Student: The target is the sporulation and cell division protein SsgA: MRPSKVAITGLPVQLLLSPGAVLMPLRMDLAYDPGDPYAVRVLFTYPDTRRTVEWIMGRDLLAAGMAEPAGEGDVRIWPARTAARDAVHIRLSGLTGTALFEAPAEEIAAFLRATEAVVPSGTESRHLDMGALLTHLLAEG
The starting antibody Fv is: VH: QVQLVQSGAEVKKPGASVKVSCKASGYTFDSELVNWVRQAPGQGLEWMGEINLEVDLTYYDEKFQGRVTMTRDTSISTAYMELSRLRSDDTAVYYCARHDNSKGKLREYWGQGTTVTVSS VL: DIQMTQSPSFLSASVGDRVTITCRASQSVQSYLAWYQQKPEKAPKRLIYKASNLSSGVPSRFSGSGSGTEFTLTISSLQPEDFATYYCQQTLSASLTFGQGTKLEIK

Backbone model:
Amino acid sequence: MRPSKVAITGLPVQLLLSPGAVLMPLRMDLAYDPGDPYAVRVLFTYPDTRRTVEWIMGRDLLAAGMAEPAGEGDVRIWPARTAARDAVHIRLSGLTGTALFEAPAEEIAAFLRATEAVVPSGTESRHLDMGALLTHLLAEG
Amino acid sequence: QVQLVQSGAEVKKPGASVKVSCKASGYTFDSELVNWVRQAPGQGLEWMGEINLEVDLTYYDEKFQGRVTMTRDTSISTAYMELSRLRSDDTAVYYCARHDNSKGKLREYWGQGTTVTVSS
Amino acid sequence: DIQMTQSPSFLSASVGDRVTITCRASQSVQSYLAWYQQKPEKAPKRLIYKASNLSSGVPSRFSGSGSGTEFTLTISSLQPEDFATYYCQQTLSASLTFGQGTKLEIK
């Protein structure tokens, strides 16, 4: 039995102009495929246009950013305190600029725990077909 | 010009299943989401759910949970909606819809509709 | 699900009239509301998105207003081609529920 894919859909997130200044709400979906065991796919859906934007980030990077600031370059993640509930801030930088998102920490943490149940951290390489790769390389010999 | 073409009309008996297809052609859309909406004769529009064609993620309205399955085949740019355990009140026109905002204005495209008749 | 309720369900009017249709949401949808027009045996056509923005190719006699839980669609001077059924739809979050519709007929 192959390890199952993990997803959570319909998470409410806020696109921010700046910390504390909400620009608009978005839907966030998270997906994890054991066949690409180091990565998490993050999808944002705009409520008026239904346009989606996809980002790929490291599972370990997302997990680290839940506890303390993590990342350099295009993806930066850090915990945030709000009056209502714990959140995480995600800053994504692309060709046309930078976007800051405020996302629910509890639901992201639950997603990450589900991915760990399927592919524990440190075991990711076991989900690659290294036997077929090695056989091919040795045959080239 | 219609850019979403749906499969033809279906007549089914109660208890059966129906699978409606929705094929995109002629345009590149900004959104990977396909929405499914139905309309019973003389009734209003009813949102059923949506599928993301890129990642095969779905969200279903609670009314259809357990009876609807939305799938896709990206090699032929086609989305599918399957409704099982059909009842007479599932008789309706079933539509697919997608969005396009590539020209700075939001546009929405609808398929021509697929009539599904459920009768004994 | 967020329930959407339109009023009136049925409206009779003459060419040239100003017509107003109201949509109420069971909870705030902020400004994320769309209006659709549907003619018999045709797919719906979106007129308005995000409460007040006209979709491409929609005549300027159509306008939308409102936020939160109450929204209106206004046709400033009714034309013969405007006799149709109108639906609101909340677009904040799935399920993207529709109102029950308002049928606009010639008087």
């Amino acid at each position: 039995m192959r390890p199952s894919k993990v997803a959570i859909t319909g998470l409410p997130v806020q696109l921010l102009l700046s910390p504390g200044a909400v620009l608009m709400p978005l839907r966030m979906d998270l997906a994890y495929d054991p066949g690409d065991p180091y990565a998490v796919r993050v999808l944002f859906t705009y409520p008026d246009t239904r346009r989606t934007v996809e980002w790929i980030m490291g599972r370990d990077l997302l997990a680290a950013g839940m506890a303390e600031p993590a990342g350099e370059g295009d993806v930066r993640i850090w915990p945030a305190r709000t009056a209502a509930r714990d959140a995480v801030h995600i800053r994504l930088s692309g060709l046309t600029g930078t976007a800051l998102f405020e996302a629910p920490a509890e639901e992201i943490a639950a997603f990450l725990r589900a991915t760990e149940a399927v592919v524990p951290s440190g075991t990711e390489s076991r989900h690659l077909d290294m036997g077929a790769l090695l056989t091919h390389l040795l045959a080239e010999g | 010009q219609v850019q979403l073409v749906q499969s033809g009309a279906e007549v089914k008996k109660p208890g059966a299943s129906v699978k409606v297809s929705c094929k995109a052609s002629g345009y590149t859309f900004d959104s990977e989401l396909v929405n499914w909406v139905r309309q019973a004769p003389g009734q209003g529009l009813e949102w059923m759910g949506e599928i993301n064609l890129e990642v095969d993620l779905t969200y279903y309205d609670e009314k259809f949970q357990g009876r609807v399955t939305m799938t896709r085949d990206t090699s032929i740019s086609t989305a599918y909606m399957e409704l099982s355990r059909l009842r007479s009140d599932d008789t309706a026109v079933y539509y697919c819809a997608r969005h396009d905002n590539s020209k700075g204005k939001l546009r929405e495209y609808w398929g021509q509709g697929t009539t599904v008749t459920v009768s004994s | 699900d967020i329930q959407m309720t339109q009023s009136p369900s049925f409206l009779s009017a003459s060419v040239g009239d100003r017509v107003t249709i109201t949509c109420r949401a069971s909870q705030s949808v902020q400004s994320y509301l769309a209006w659709y027009q549907q003619k018999p045996e045709k797919a719906p056509k979106r007129l308005i998105y995000k409460a007040s923005n006209l979709s491409s190719g929609v005549p300027s006699r159509f306008s939308g207003s409102g936020s939160g839980t109450e929204f209106t669609l206004t046709i400033s001077s009714l034309q013969p081609e405007d006799f149709a059924t109108y639906y609101c739809q909340q677009t904040l979050s799935a399920s993207l529920t529709f109102g029950q519709g308002t049928k606009l007929e010639i008087k």
How does it sit?

Tutor: It lies across the target's strands and neighbouring loops. With each chain numbered sequentially, VH Glu50 forms salt bridges with target Arg27 and Arg50, and VH Leu33 and His99 rest against that same Arg50. VH Val55 covers target Arg41 and Leu43, while VL Gln30, Tyr32 and Leu92 gather around target Pro25. These structures and all the binding changes are computed, with no measurement to confirm them.

Student: Does the Fv bind better with VH Glu50 to Trp?

Tutor: No, it is predicted to bind far worse. Glutamate pairs with target Arg27 and Arg50, whereas the tryptophan candidate has no reliable modelled pose. Replacing their negative partner with a bulky neutral ring is the likely cause.

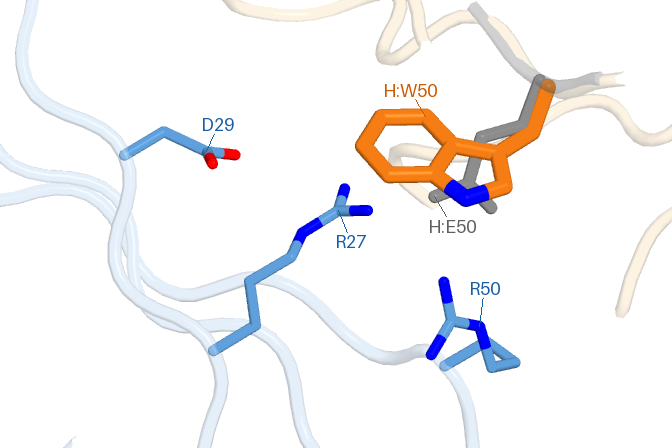
VH Glu50 to Trp is overlaid on the earlier design's pose, with the old side chain gray, the new one orange and target Arg27, Asp29 and Arg50 blue. Throughout, dashed lines are the polar contacts of just the one model drawn; the description keeps to bonds found in a majority of the models.

Student: Suppose we change VL Gln30 to Phe. Is binding predicted to drop?

Tutor: Yes, it is predicted to drop. Glutamine lies against target Pro25. With phenylalanine the Fv cannot be placed with confidence, so there are no new contacts to explain the loss.

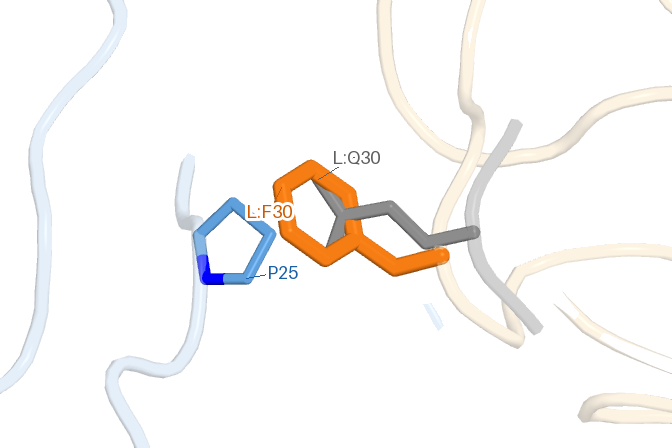
VL Gln30 to Phe is shown with target Pro25.

Student: How does VL Thr91 to Val affect the favourability of binding?

Tutor: It goes up greatly in the prediction, and this candidate becomes the running best. Threonine only grazes target Pro47 and Arg50; valine does likewise and also brushes target Asp48. Nearby, VL Ala94 gains contact with target Gly10. Valine has a methyl where threonine has a hydroxyl, which may help CDR-L3 settle, though such light contacts hardly explain so large a gain.

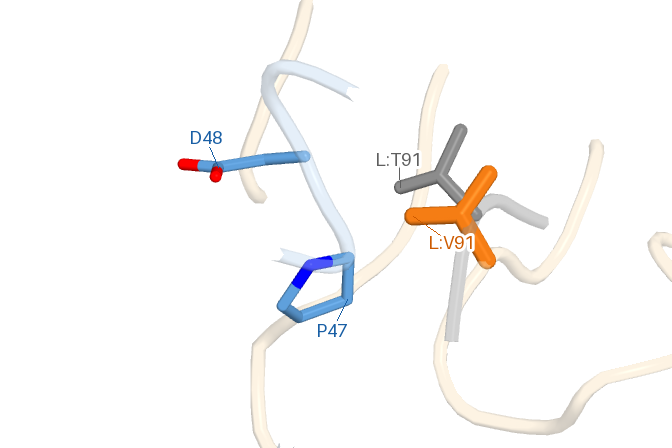
VL Thr91 to Val is shown with target Pro47 and Asp48.

Student: Does VH Asn52 to Gln improve complementarity at the interface?

Tutor: No, predicted binding worsens sharply. Asparagine just reaches target Leu43 and Thr52, while the longer glutamine presses on that leucine. Some packing is gained elsewhere, but VH Glu32 loses its hydrogen bond to target Thr52, and VL Ala94 and Leu96 leave target Gly10 and Arg50. The extra length may nudge the Fv out of position.

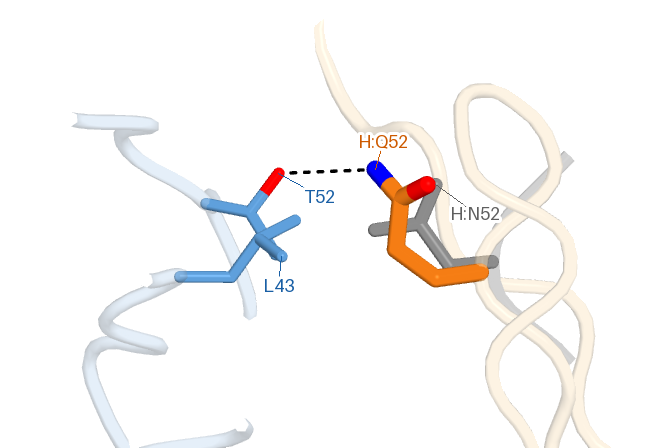
VH Asn52 to Gln is shown with target Leu43 and Thr52.

Student: How does VH Glu32 to Pro stack up against the running best?

Tutor: Ahead of it on predicted binding, so proline is carried forward with VL Val91. This CDR-H1 position trades a hydrogen bond to target Thr52 for packing against it. VH Ser31 and Leu106 gain packing with target Arg50 and Asp48 respectively, although VH Asp30 loses a salt bridge to target Arg51. Proline restricts the backbone and may hold the loop in a suitable shape.

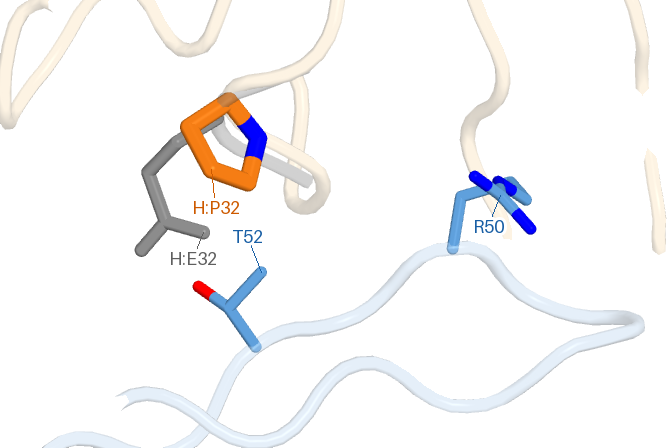
VH Glu32 to Pro is shown with target Arg50 and Thr52.

Student: Is the target bound better with VH Glu54 to Lys?

Tutor: No, predicted binding is about the same, so the running best stands. The glutamate has no lasting contact, and lysine forms a salt bridge with the target's own Glu54, while VH Leu106 slips off target Asp48. The new charge pair may barely repay the cost of shedding water and ordering a flexible side chain.

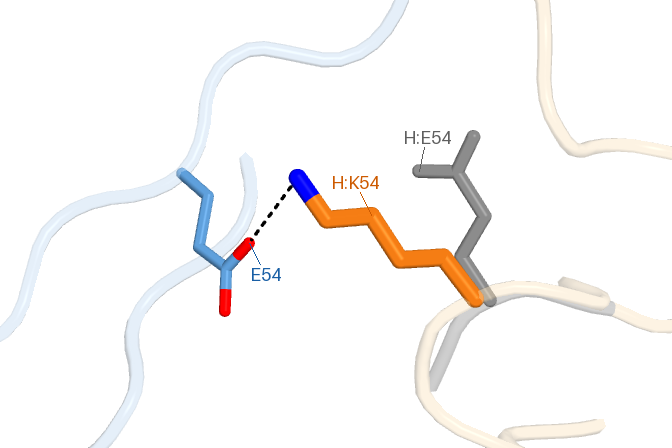
VH Glu54 to Lys is shown with target Glu54.

Student: Assume VL Lys50 to Tyr is introduced. Should binding drop?

Tutor: No, it is predicted to stay level, and lysine is kept. Either side chain leans on target Asp48 from CDR-L2, which suggests that a positive charge is not essential here.

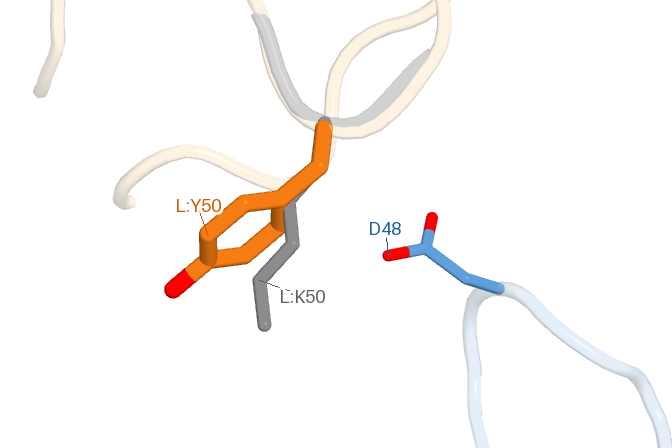
VL Lys50 to Tyr is shown with target Asp48.

Student: What happens to the favourability of binding with VH Leu57 to Phe?

Tutor: It is computed to go down. Leucine in CDR-H2 sits against target Thr9 and Ala31. Phenylalanine keeps those and adds target Asp29, Leu30 and Leu43, but VH Thr58 loses its backbone hydrogen bond to target Thr9, and VH Tyr59 leaves target Gly10. The ring seems to make room by displacing its neighbours, so touching more of the target need not help.

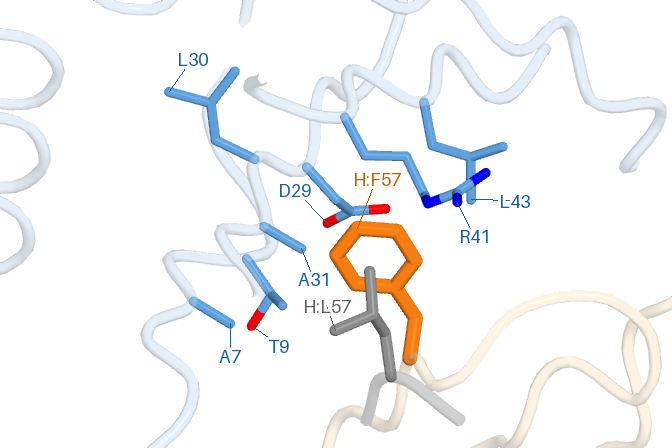
VH Leu57 to Phe is shown with target residues including Thr9, Asp29, Leu30, Ala31 and Leu43.

Student: Does VH Leu33 to Gln make the surfaces fit better?

Tutor: No, modelled binding is essentially unchanged, and leucine stays. Its packing against target Arg50 gives way to hydrogen bonds with that residue's backbone and with target Thr52, while VH Leu106 loses target Asp48. The polar bonds appear roughly to compensate for the lost packing.

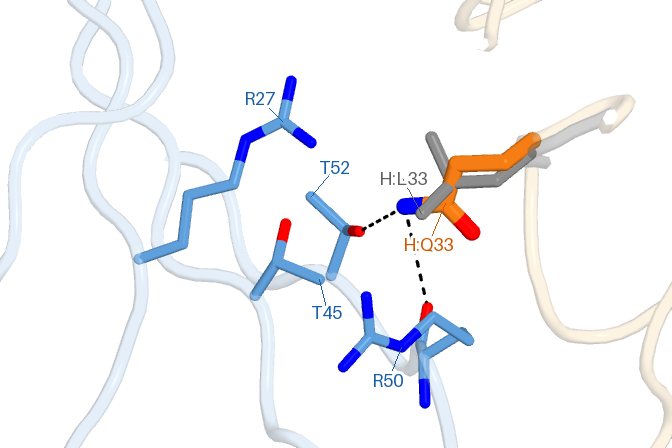
VH Leu33 to Gln is shown with target Arg27, Thr45, Arg50 and Thr52.

Student: Where does VH Asn52 to Tyr stand against the running best?

Tutor: Far behind it in predicted binding. Asparagine skims target Leu43 and Thr52, and the tyrosine candidate yields no trustworthy pose. Taken with the glutamine result, this suggests there is little room for a larger side chain.

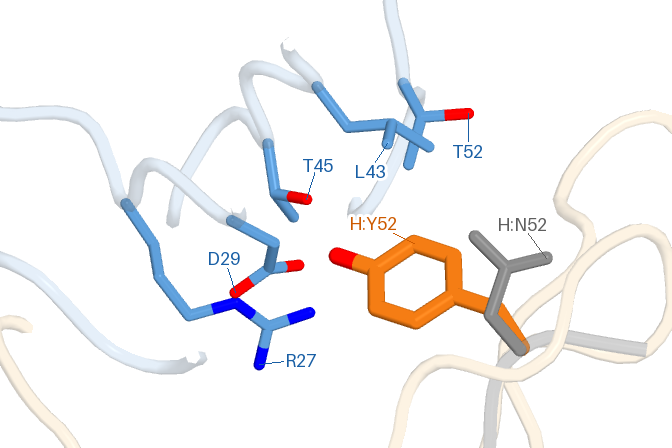
VH Asn52 to Tyr is overlaid on the earlier design's pose, with target Arg27, Asp29, Leu43, Thr45 and Thr52.

Student: Does the Fv bind better with VH Leu33 to Asp?

Tutor: No, the prediction is far worse. Aspartate lies against target Arg50 as leucine does, but forms no salt bridge. VL Leu96 loses that arginine, and VH Leu106 loses target Asp48. Since neutral glutamine is tolerated, the trouble may be a charge taken out of water without a well-placed partner.

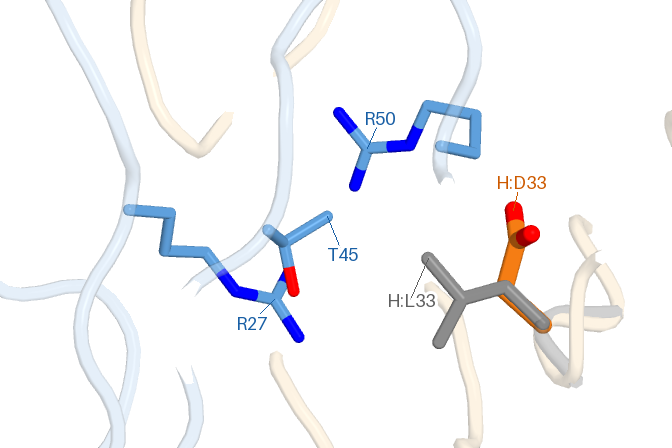
VH Leu33 to Asp is shown with target Arg27, Thr45 and Arg50.

Student: Suppose VH Val34 to Ala and VH Leu53 to Val come together. Is binding expected to fall?

Tutor: No, it is predicted to rise, and both mutations join the running best. Neither position touches the target steadily before or after, and VH Leu106 loses target Asp48, so the contacts do not explain the gain. Smaller side chains might let the loops settle differently, but neither mutation can be credited alone.

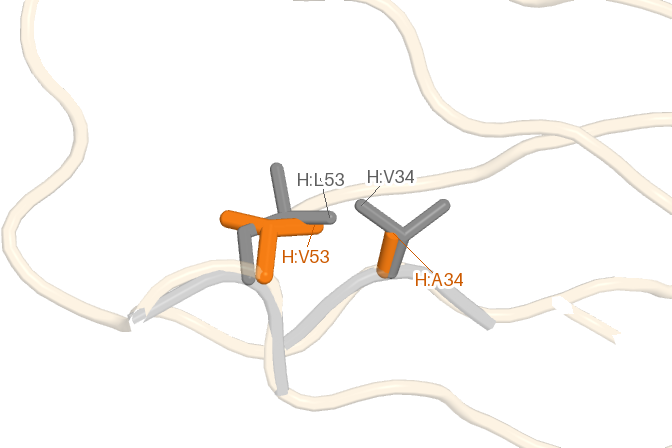
VH Val34 to Ala and VH Leu53 to Val are shown, with no target residue near enough to draw.

Student: How does VL Tyr32 to Gln change the favourability of binding?

Tutor: It is predicted to go down. The tyrosine in CDR-L1 spans target Pro25, Pro47 and Asp48, and glutamine keeps only the prolines. VL Leu96 also loses target Arg50. New contacts, including a hydrogen bond from VL Arg46 to the backbone of target Asp48, apparently cannot replace the broad ring.

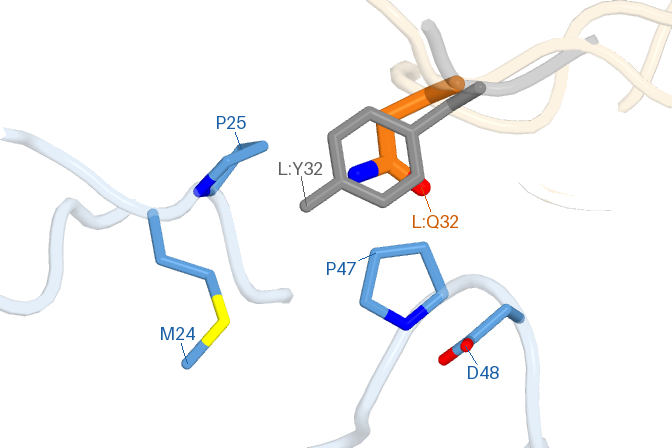
VL Tyr32 to Gln is shown with target Met24, Pro25, Pro47 and Asp48.

Student: Does VL Tyr32 to Glu improve complementarity?

Tutor: No, computed binding worsens. Glutamate holds on to target Pro25 and Pro47, but replaces tyrosine's packing against target Asp48 with a nearby like charge. Repulsion may contribute, though neutral glutamine also falls behind, which points to the missing ring.

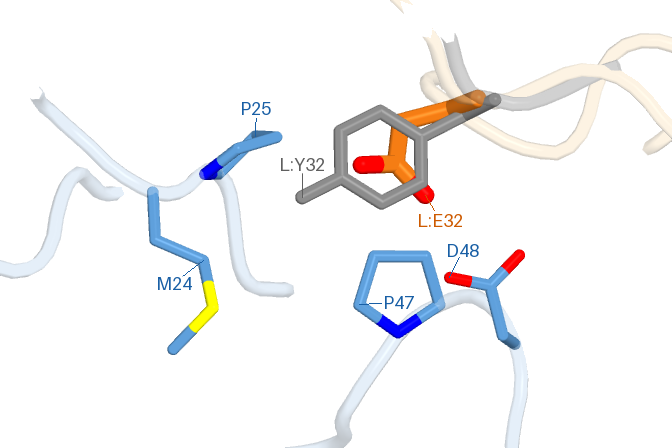
VL Tyr32 to Glu is shown with target Met24, Pro25, Pro47 and Asp48.

Student: How does a candidate with VH Glu50 to Trp and VL Lys50 to His compare with the running best?

Tutor: Its predicted binding is far behind. The salt bridges to target Arg27 and Arg50 vanish, and tryptophan makes only glancing contact with target Thr9 and Asp29. Histidine keeps lysine's packing against target Asp48 and adds a hydrogen bond, while VL Gln30 leaves target Pro25. Tryptophan is the likely cause, given its effect alone on the starting design; histidine's own effect is unknown.

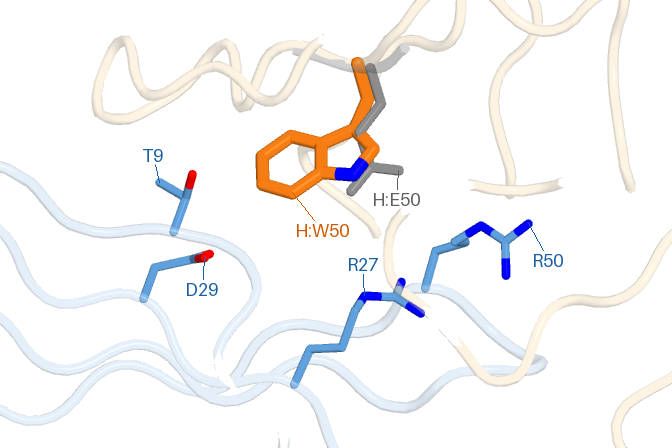
VH Glu50 to Trp is shown with target Thr9, Arg27, Asp29 and Arg50.

Student: Is binding better with VL Tyr32 to Ile?

Tutor: No, it is predicted to be worse. Isoleucine retains target Pro25 and Pro47 but misses Asp48. VL Lys50 gains a salt bridge to that aspartate and VH Asp30 one to target Arg51, while VH Leu57 loses target Thr9. Being hydrophobic seems insufficient without tyrosine's reach and flat face.

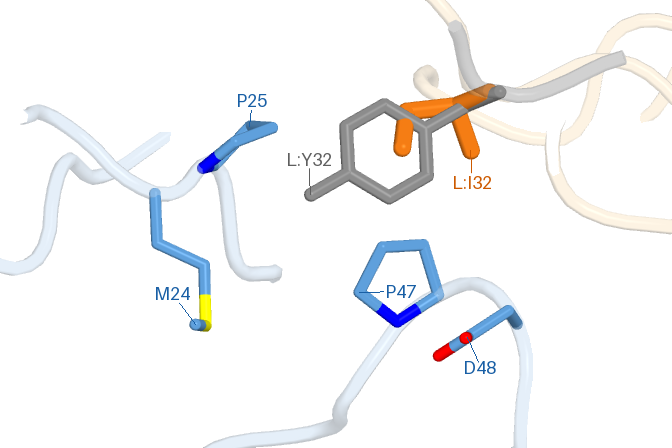
VL Tyr32 to Ile is shown with target Met24, Pro25, Pro47 and Asp48.

Student: Which candidate is best overall?

Tutor: The one combining VL Thr91 to Val with VH Glu32 to Pro, Val34 to Ala and Leu53 to Val. It is predicted to bind far better than the start, with a confidently modelled interface. Its sequence is: VH: QVQLVQSGAEVKKPGASVKVSCKASGYTFDSPLANWVRQAPGQGLEWMGEINVEVDLTYYDEKFQGRVTMTRDTSISTAYMELSRLRSDDTAVYYCARHDNSKGKLREYWGQGTTVTVSS VL: DIQMTQSPSFLSASVGDRVTITCRASQSVQSYLAWYQQKPEKAPKRLIYKASNLSSGVPSRFSGSGSGTEFTLTISSLQPEDFATYYCQQVLSASLTFGQGTKLEIK

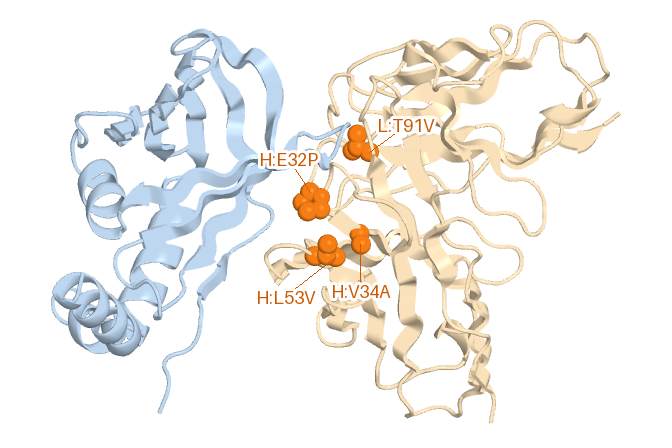
The whole final complex is shown with the target pale blue, the binder pale orange and the side chains that differ from the start as orange spheres.

Student: So what does this target want from a binder?

Tutor: The predictions favour an acidic VH Glu50 facing target Arg27 and Arg50, with VH Ser31, Leu33 and His99 and VL Leu96 packed around the latter arginine. They favour the aromatic VL Tyr32 across target Pro25, Pro47 and Asp48, with VL Gln30 beside it. Along the strands and adjoining loop, they retain the aliphatic VH Val55 and Leu57 and the backbone hydrogen bond from VH Thr58 to target Thr9. They also prefer VH Pro32 against target Thr52, a compact VH Asn52, a nonpolar VL Val91, and the smaller VH Ala34 and Val53 taken together.

There is some latitude for lysine at VH 54, tyrosine at VL 50 and glutamine at VH 33. The predictions argue against tryptophan at VH 50, added bulk at VH 52 or 57, aspartate at VH 33, phenylalanine at VL 30, and giving up the ring at VL 32.